The target is the PEP-CTERM protein-sorting domain-containing protein from Microcystis.

Target sequence: MNKVAVITGLALAYFAVNVNSLQAANITYNFQGVITSGSLNGTYSGSVSFDDAAITGVDFESIPLTNISFNLLDHSFNLASADVPPVANYFDGTFIGIDYSVTSTNAFFPIANFALTSGLFNLSEAAFTYSPRLGIAGQGSLTFSKVPEPSMVIGLITLGGIGLVFRKRS

Starting minibinder: MSKKEEIELIVEKLKKYVKENGHDDIEVRIQSPLSIVFINKKDNSKAAIIIANGQVVIEAFGGAKELLKIAVDAYEAIQ

Folding the sequences together gives this model.
């Protein structure tokens, strides 16, 4: 049993850390874009997370965001900033973007209202739209990149199998 | 008026238009906080309207021209 205890100690600590990562089921996308029209210029970026477990793959489906972080013109926005609960949108099982609408009460922020909108049937029409406090309303591009999830299943099974074999033999 | 109440009002007007114009097979519903979908139950064709910050985009899946025309006409009629 001493040989198993030494291996198990290091492997169990590694397993505990990796097992916790497996239970973080949220899907994460990074996104970015650039203002293409209207009176303002600039770039923006952020990330969204949501749990896609309820997606069936049939027709239009919306699921609530669990998190959003959006950086726009040196200001940060989050879930609490939203005018209505923001969602991730799917069409026929494919992610087509998000709904995120914000009305700013900060008089020093140059945008009065903005939104991130999904595509109609795919990501190609996903967009940023805005109304400035002064000047002409406009649009911008929106591009999403999925953040890969770590895989832990093979490593956990292998180490767990070694431990079980030694315990049974004791 | 909240953003939720605005889209609900738009959907009510669109439903009225499709009913009054004899499109009994067309369902209109809110799909998401910023989008409305039209579904023709007879052939399962679909169109969507996205509305944000005074900007509107209307499109039909697979280029379903008849449903696209109905969605555009309905939206224009309620302006």
């Amino acid at each position: 049993m001493n040989k198993v205890a030494v291996i198990t100690g290091l492997a169990l600590a590694y397993f505990a850390v990796n097992v916790n990562s497996l239970q973080a089921a949220n899907i994460t996308y990074n996104f970015q874009g650039v203002i293409t029209s209207g009176s303002l210029n600039g770039t923006y970026s952020g990330s969204v997370s949501f749990d896609d477990a309820a997606i069936t793959g049939v027709d239009f489906e919306s699921i609530p965001l669990t998190n959003i972080s959006f950086n726009l013109l040196d200001h940060s926005f989050n879930l609490a900033s939203a005018d209505v609960p923001p969602v991730a949108n799917y069409f026929d099982g494919t992610f087509i973007g998000i709904d995120y609408s914000v009305t700013s009460t900060n008089a020093f922020f140059p945008i009065a209202n903005f939104a991130l909108t999904s595509g109609l049937f795919n990501l190609s029409e996903a967009a940023f739209t805005y109304s400035p406090r002064l000047g002409i309303a406009g649009q911008g591009s929106l591009t999403f990149s999925k953040v890969p999830e770590p895989s832990m299943v093979i490593g956990l099974i292998t180490l767990g199998g070694i431990g079980l074999v030694f315990r049974k033999r004791s | 008026m909240s953003k939720k109440e605005e889209i609900e009002l738009i959907v009510e007007k669109l439903k009225k238009y499709v009913k009054e114009n004899g499109h009994d097979d067309i369902e209109v519903r809110i799909q998401s906080p910023l989008s409305i979908v039209f579904i023709n139950k007879k052939d399962n064709s679909k169109a969507a309207i996205i509305i944000a910050n005074g900007q509107v985009v209307i499109e039909a899946f697979g280029g379903a021209k008849e449903l696209l025309k109905i969605a555009v006409d309905a939206y224009e009629a309620i302006q």

All structures and binding outcomes here are computed predictions, not measurements.

The first design changes the binder at I50L and F61Y. Ile50, on strand 3, rests against the target's Thr117 and Leu120, and Phe61, in a loop, against its Phe91 and Phe121. On this prediction, the pair would make binding stronger, and it becomes the running best. Both new residues keep the same partners, while binder Ala48 gains target Leu120 and binder Gln31 loses hydrogen bonds. These contacts do not clearly explain the gain.

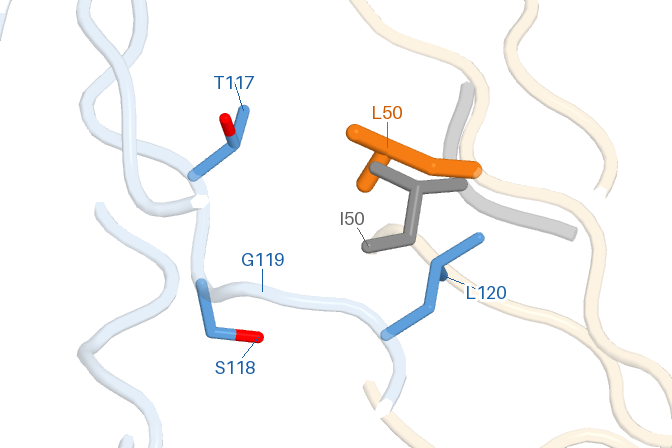
I50L beside target Thr117 and Leu120, with the old side chain gray, the new one orange and target residues blue. Dashes in these pictures mark polar contacts in a single prediction; the discussion ignores those that don't recur across predictions.

Next come K3H, A48V and I49A. Lys3, on helix 1, forms a salt bridge with target Asp83 and a hydrogen bond with Ser101. On strand 3, Ala48 meets target Leu120 and Phe121, and Ile49 grazes Leu120. If the binder takes on these changes, its predicted engagement will be greatly impaired. No reliable bound arrangement emerges. Losing the salt bridge may matter, or Ile49 may support the binder's own fold.

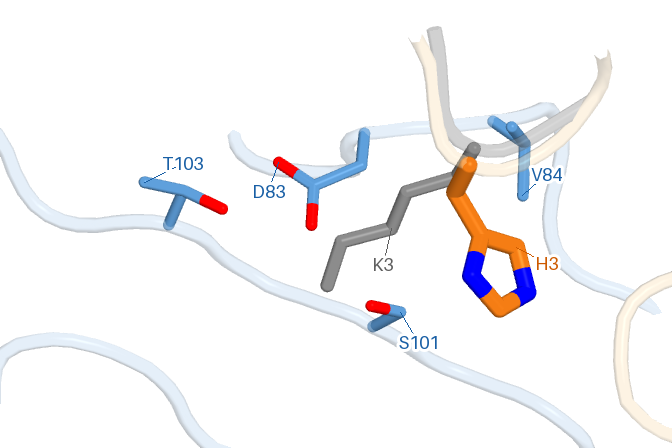
K3H laid onto the earlier pose, near target Asp83 and Ser101.

L34A, A52T and Y61L alter the binder's loops. Leu34 hydrogen-bonds through its backbone to target Asp99, Ala52 skims target Ala115, Thr117 and Thr129, and Tyr61 lies against target Phe91 and Phe121. If we introduce all three, we expect much looser binding. The binder cannot be placed with confidence, perhaps because two contacting side chains shrink at once.

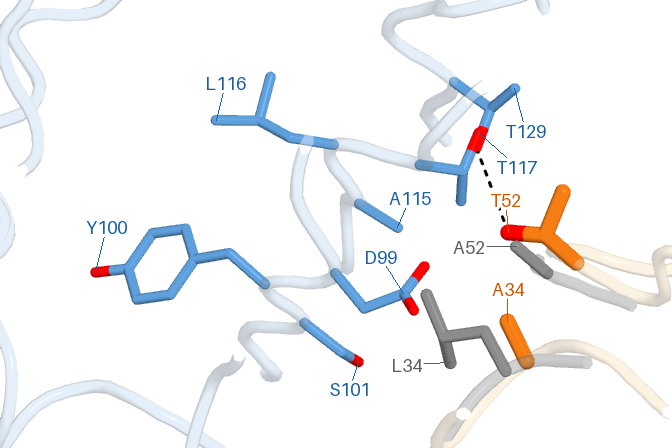
L34A and A52T with target Asp99, Ala115, Thr117 and Thr129.

L34F and Q55V replace Leu34, at target Asp99, and loop residue Gln55, which touches target Thr129 and hydrogen-bonds to Gln139 and the Gly138 backbone. As modelled, they would make binding weaker. Phe34 reaches further, to target Ser101, Ala115 and Thr117, but both positions lose their hydrogen bonds. The added packing apparently does not repay that loss.

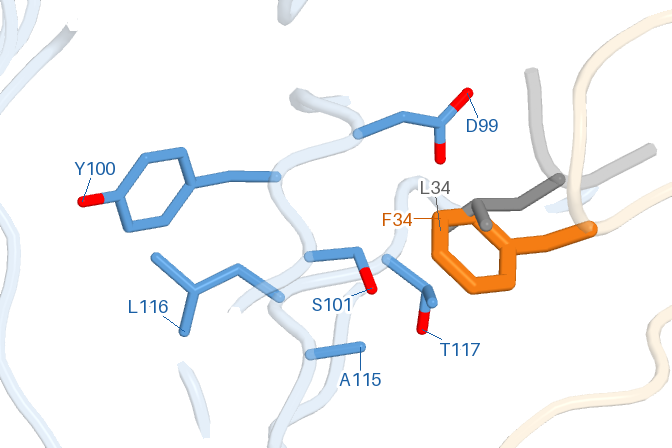
L34F among target Asp99, Ser101, Ala115 and Thr117.

Another design combines P33A, K46L and E59D. Loop residue Pro33 sits on target Val84, Val87 and Asp99, and Lys46, on strand 3, pairs with target Asp59. Glu59, on strand 4, lies across target Leu120 and Phe121, near Glu125. With these changes, predicted engagement is severely impaired. Ala33 hardly reaches the target, Leu46 keeps aromatic neighbours but no salt bridge, and Asp59 of the binder loses its packing while staying near the like-charged Glu125. Any of these losses could contribute.

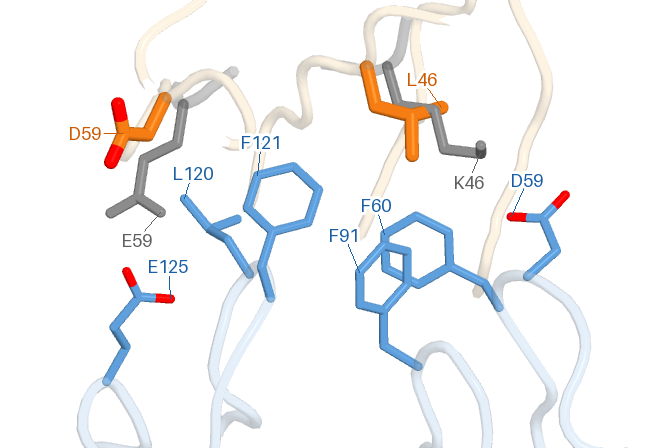
K46L and E59D with target Asp59, Phe91, Phe121 and Glu125.

Q31M, A48P and A52D follow. Gln31, on strand 1, contacts target Phe60 and Ser62, Ala48 meets target Leu120 and Phe121, and Ala52 lies near target Thr129. If we introduce this set, the forecast is far looser binding. No dependable complex is found. Proline removes a backbone hydrogen-bond donor and may distort strand 3, though its effect is not isolated.

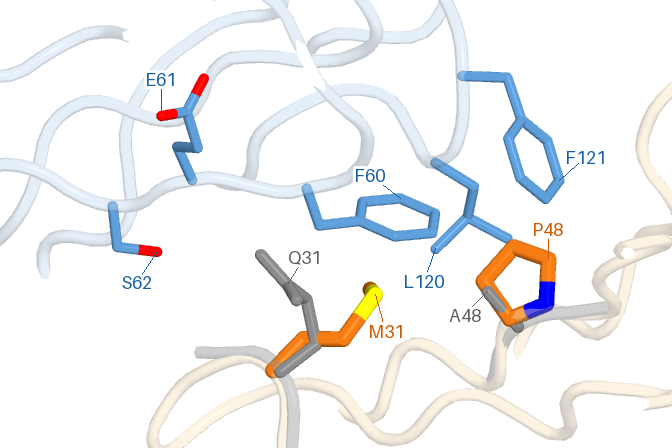
Q31M and A48P laid onto the earlier pose, by target Phe60, Ser62, Leu120 and Phe121.

E59Y and A60V change neighbours on strand 4, where Glu59 covers target Leu120 and Phe121, and Ala60 only brushes Phe121. On this prediction, they would make binding much weaker. The binder's placement is uncertain, so contacts offer no explanation, though two bulkier residues might crowd this edge.

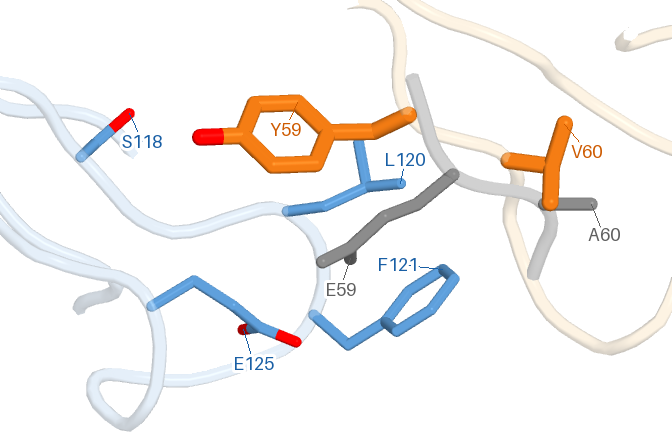
E59Y and A60V near target Leu120, Phe121 and Glu125.

L50R and V57E replace Leu50, against target Thr117 and Leu120, and Val57, on strand 4 just within reach of Leu120. If the binder takes on both, its predicted engagement will be enhanced, and they join I50L's partner F61Y in the running best. Arg50 keeps the packing and adds hydrogen bonds to target Thr117 and the backbones of Ser118 and Glu125, while Glu57 makes little contact. Arginine's nonpolar stem and polar tip probably suit this site, although neither change is tested alone.

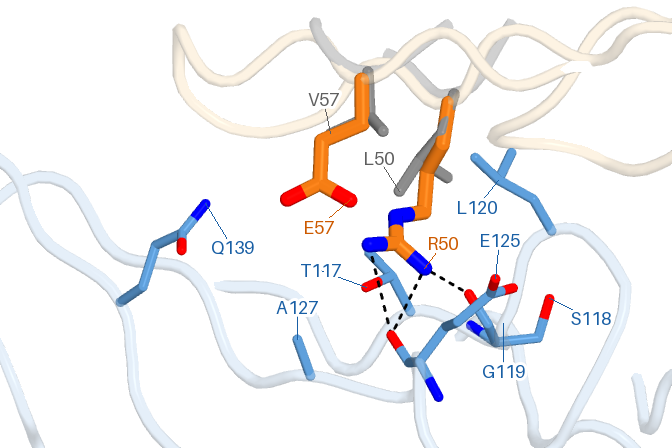
L50R and V57E with target Thr117, Ser118, Leu120, Glu125 and Gln139.

L34F now comes with N53V. Leu34 holds target Asp99, while loop residue Asn53 hydrogen-bonds to target Thr129 and touches Asn113, Phe114 and Tyr130. If we introduce the pair, we expect much looser binding. Val53 adds target Ser131 and bonds to Thr129 through its backbone, but lacks asparagine's side-chain bonds. Phe34 again loses the backbone bond to Asp99, a plausible cost in both designs that carry it.

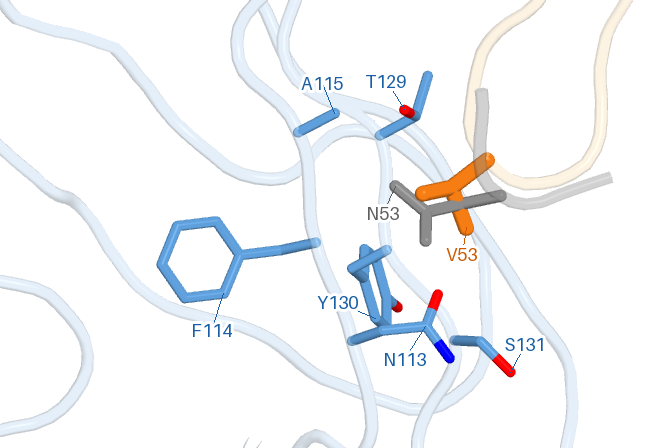
N53V among target Asn113, Phe114, Thr129 and Ser131.

S35D and A60L alter two marginal contacts: Ser35, on strand 2 near target Asp99, and Ala60, near target Phe121. As computed, they would make binding far weaker. No trustworthy pose results. Repulsion from Asp99 and bulk at binder position 60 are both possible causes.

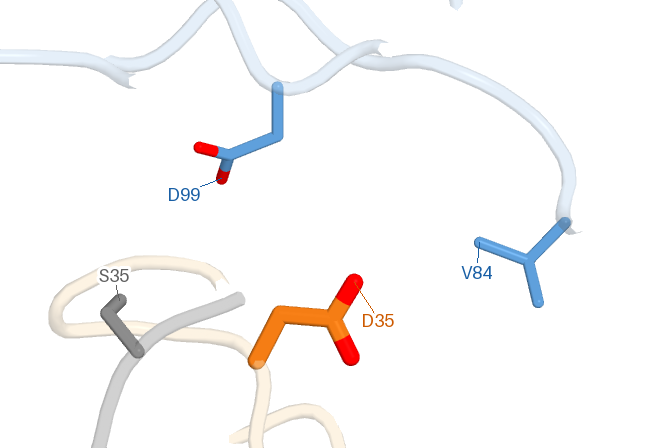
S35D near target Val84 and Asp99.

I49L and E57N replace Ile49 and Glu57, which both graze target Leu120, the latter also skimming Gln139. With both in the binder, predicted engagement is impaired. The new residues still scarcely reach Leu120, and binder Lys46 loses target Phe121. Such small shifts leave the decline largely unexplained.

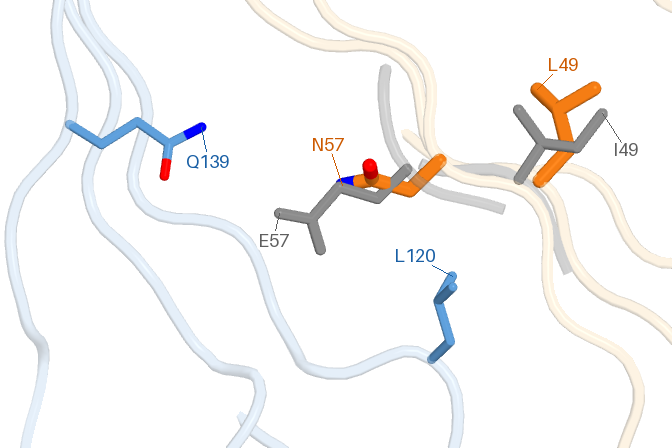
E57N and I49L with target Leu120 and Gln139.

A48V, N53V and E59K come together. Ala48 meets target Leu120 and Phe121, Asn53 bonds to target Thr129, and Glu59 rests on target Leu120 near Glu125. If we introduce all three, we expect tighter binding, and this becomes the running best. Val48 extends to target Phe60, Val53 adds target Ala115 and Ser131, and Lys59 touches target Phe121 and forms a salt bridge with Glu125. Turning repulsion into attraction likely helps, alongside fuller packing. Both valines also appear in poorer designs, so their companions seem to matter.

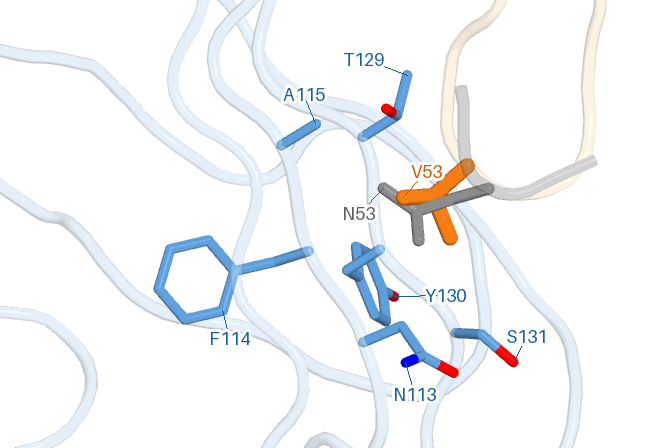
N53V with target Ala115, Thr129, Tyr130 and Ser131.

A47L, R50M and A60D replace two alanines at the fringe of target Phe121, along with Arg50, which bonds to the target backbone at Ser118 and Glu125. On this prediction, they would make binding much weaker. Met50 touches target Thr117 and Ser118 without those bonds, Leu47 finds no lasting contact, and Asp60 only brushes target Leu120. Losing arginine's polar tip is a likely contributor.

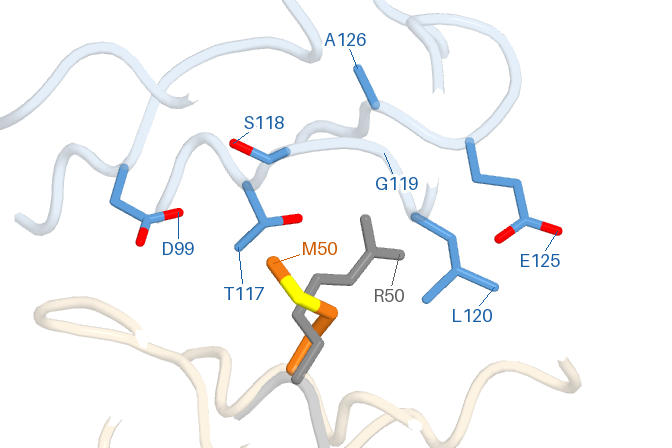
R50M beside target Thr117, Ser118 and Glu125.

V11A, V53G and Y61L each shrink a side chain. Val11, on helix 1, has no stable target contact, Val53 nestles between target Asn113–Ala115 and Thr129–Ser131, and Tyr61 meets target Phe91 and Phe121. If the binder takes these on, its predicted engagement will be greatly impaired. Gly53 hydrogen-bonds to Ser131 but gives up the packing, and Leu61 loses Phe91. Reduced nonpolar contact probably outweighs the new bonds.

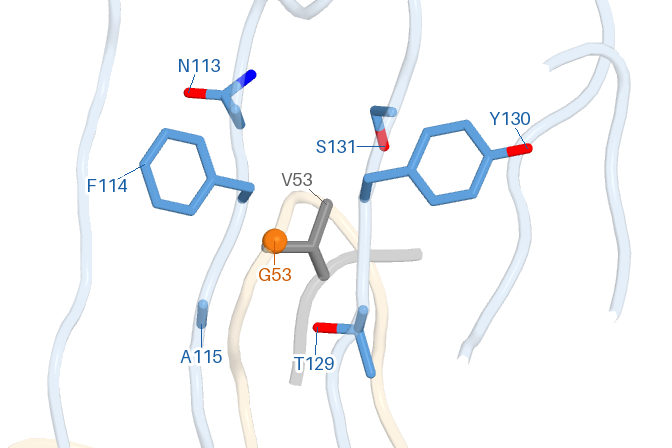
V53G among target Asn113, Phe114, Thr129 and Ser131.

V53D and E57D replace Val53, in that same site by target Phe114 and Tyr130, and Glu57, now against target Leu120. If we introduce both, the forecast is far looser binding. The complex has no well-supported arrangement. Burying a charge where valine sits may be costly.

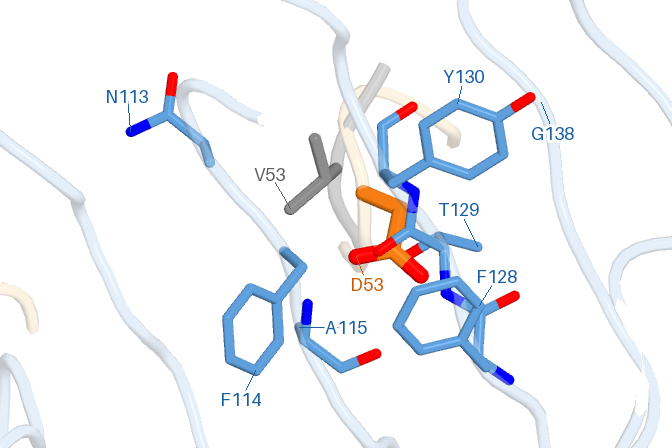
V53D laid onto the earlier pose, near target Phe114, Thr129 and Tyr130.

R50Y and Q55K replace Arg50, bonded to the target backbone, and Gln55, which touches target Thr129 and bonds to Gln139. As modelled, they would make binding much weaker. No convincing pose remains, possibly because tyrosine cannot reproduce arginine's hydrogen bonding, though Lys55 may share the blame.

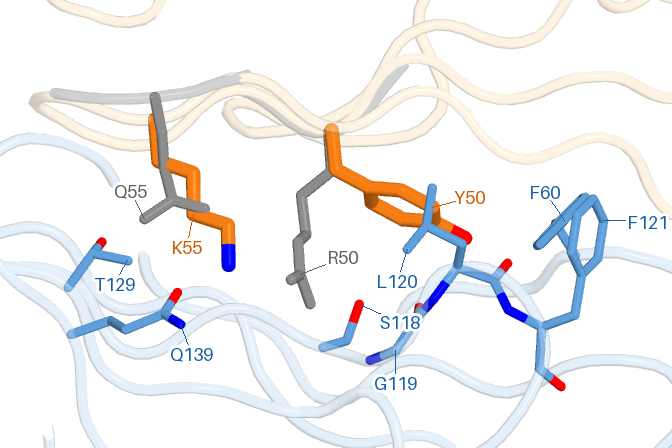
R50Y and Q55K laid onto the earlier pose, with target Ser118, Leu120, Thr129 and Gln139.

The overall best design carries A48V, I50R, N53V, V57E, E59K and F61Y. It is predicted to bind far better than the start, with a confidently modelled interface.

Final sequence: MSKKEEIELIVEKLKKYVKENGHDDIEVRIQSPLSIVFINKKDNSKAVIRIAVGQVEIKAYGGAKELLKIAVDAYEAIQ

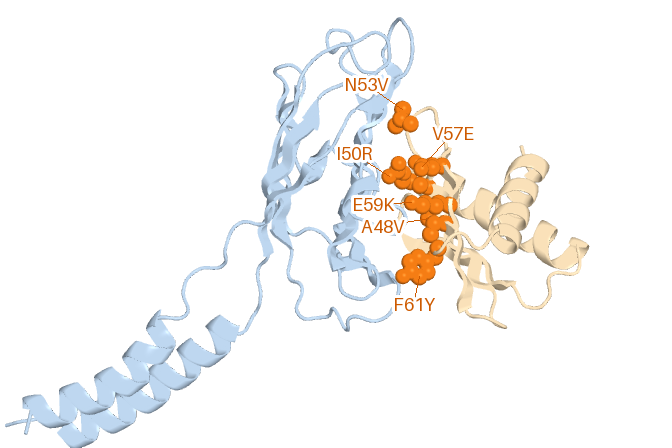
The final complex, with the target pale blue, the binder pale orange and side chains that differ from the start as orange spheres.

The predictions favor a binder that covers the target's Phe60, Phe91, Leu120 and Phe121, using a small branched residue at binder position 48 and an aromatic ring at 61. Around that patch they favor long, positive side chains: Lys46 for target Asp59, Arg50 for the target backbone at Ser118 and Glu125, and Lys59 for the charge of Glu125. In the binder's loops, they favor Pro33 against target Val84 and Val87, Leu34 with its backbone bond to target Asp99, a compact nonpolar residue at 53, and Gln55 bonded to target Gln139.

Because every design combines changes, these preferences are inferences. With that caution, the predictions argue against replacing binder Leu34, enlarging Ala60, removing the ring at 61, trading Arg50 for methionine or tyrosine, putting proline in strand 3, or placing aspartate at 35, 52, 53 or 59.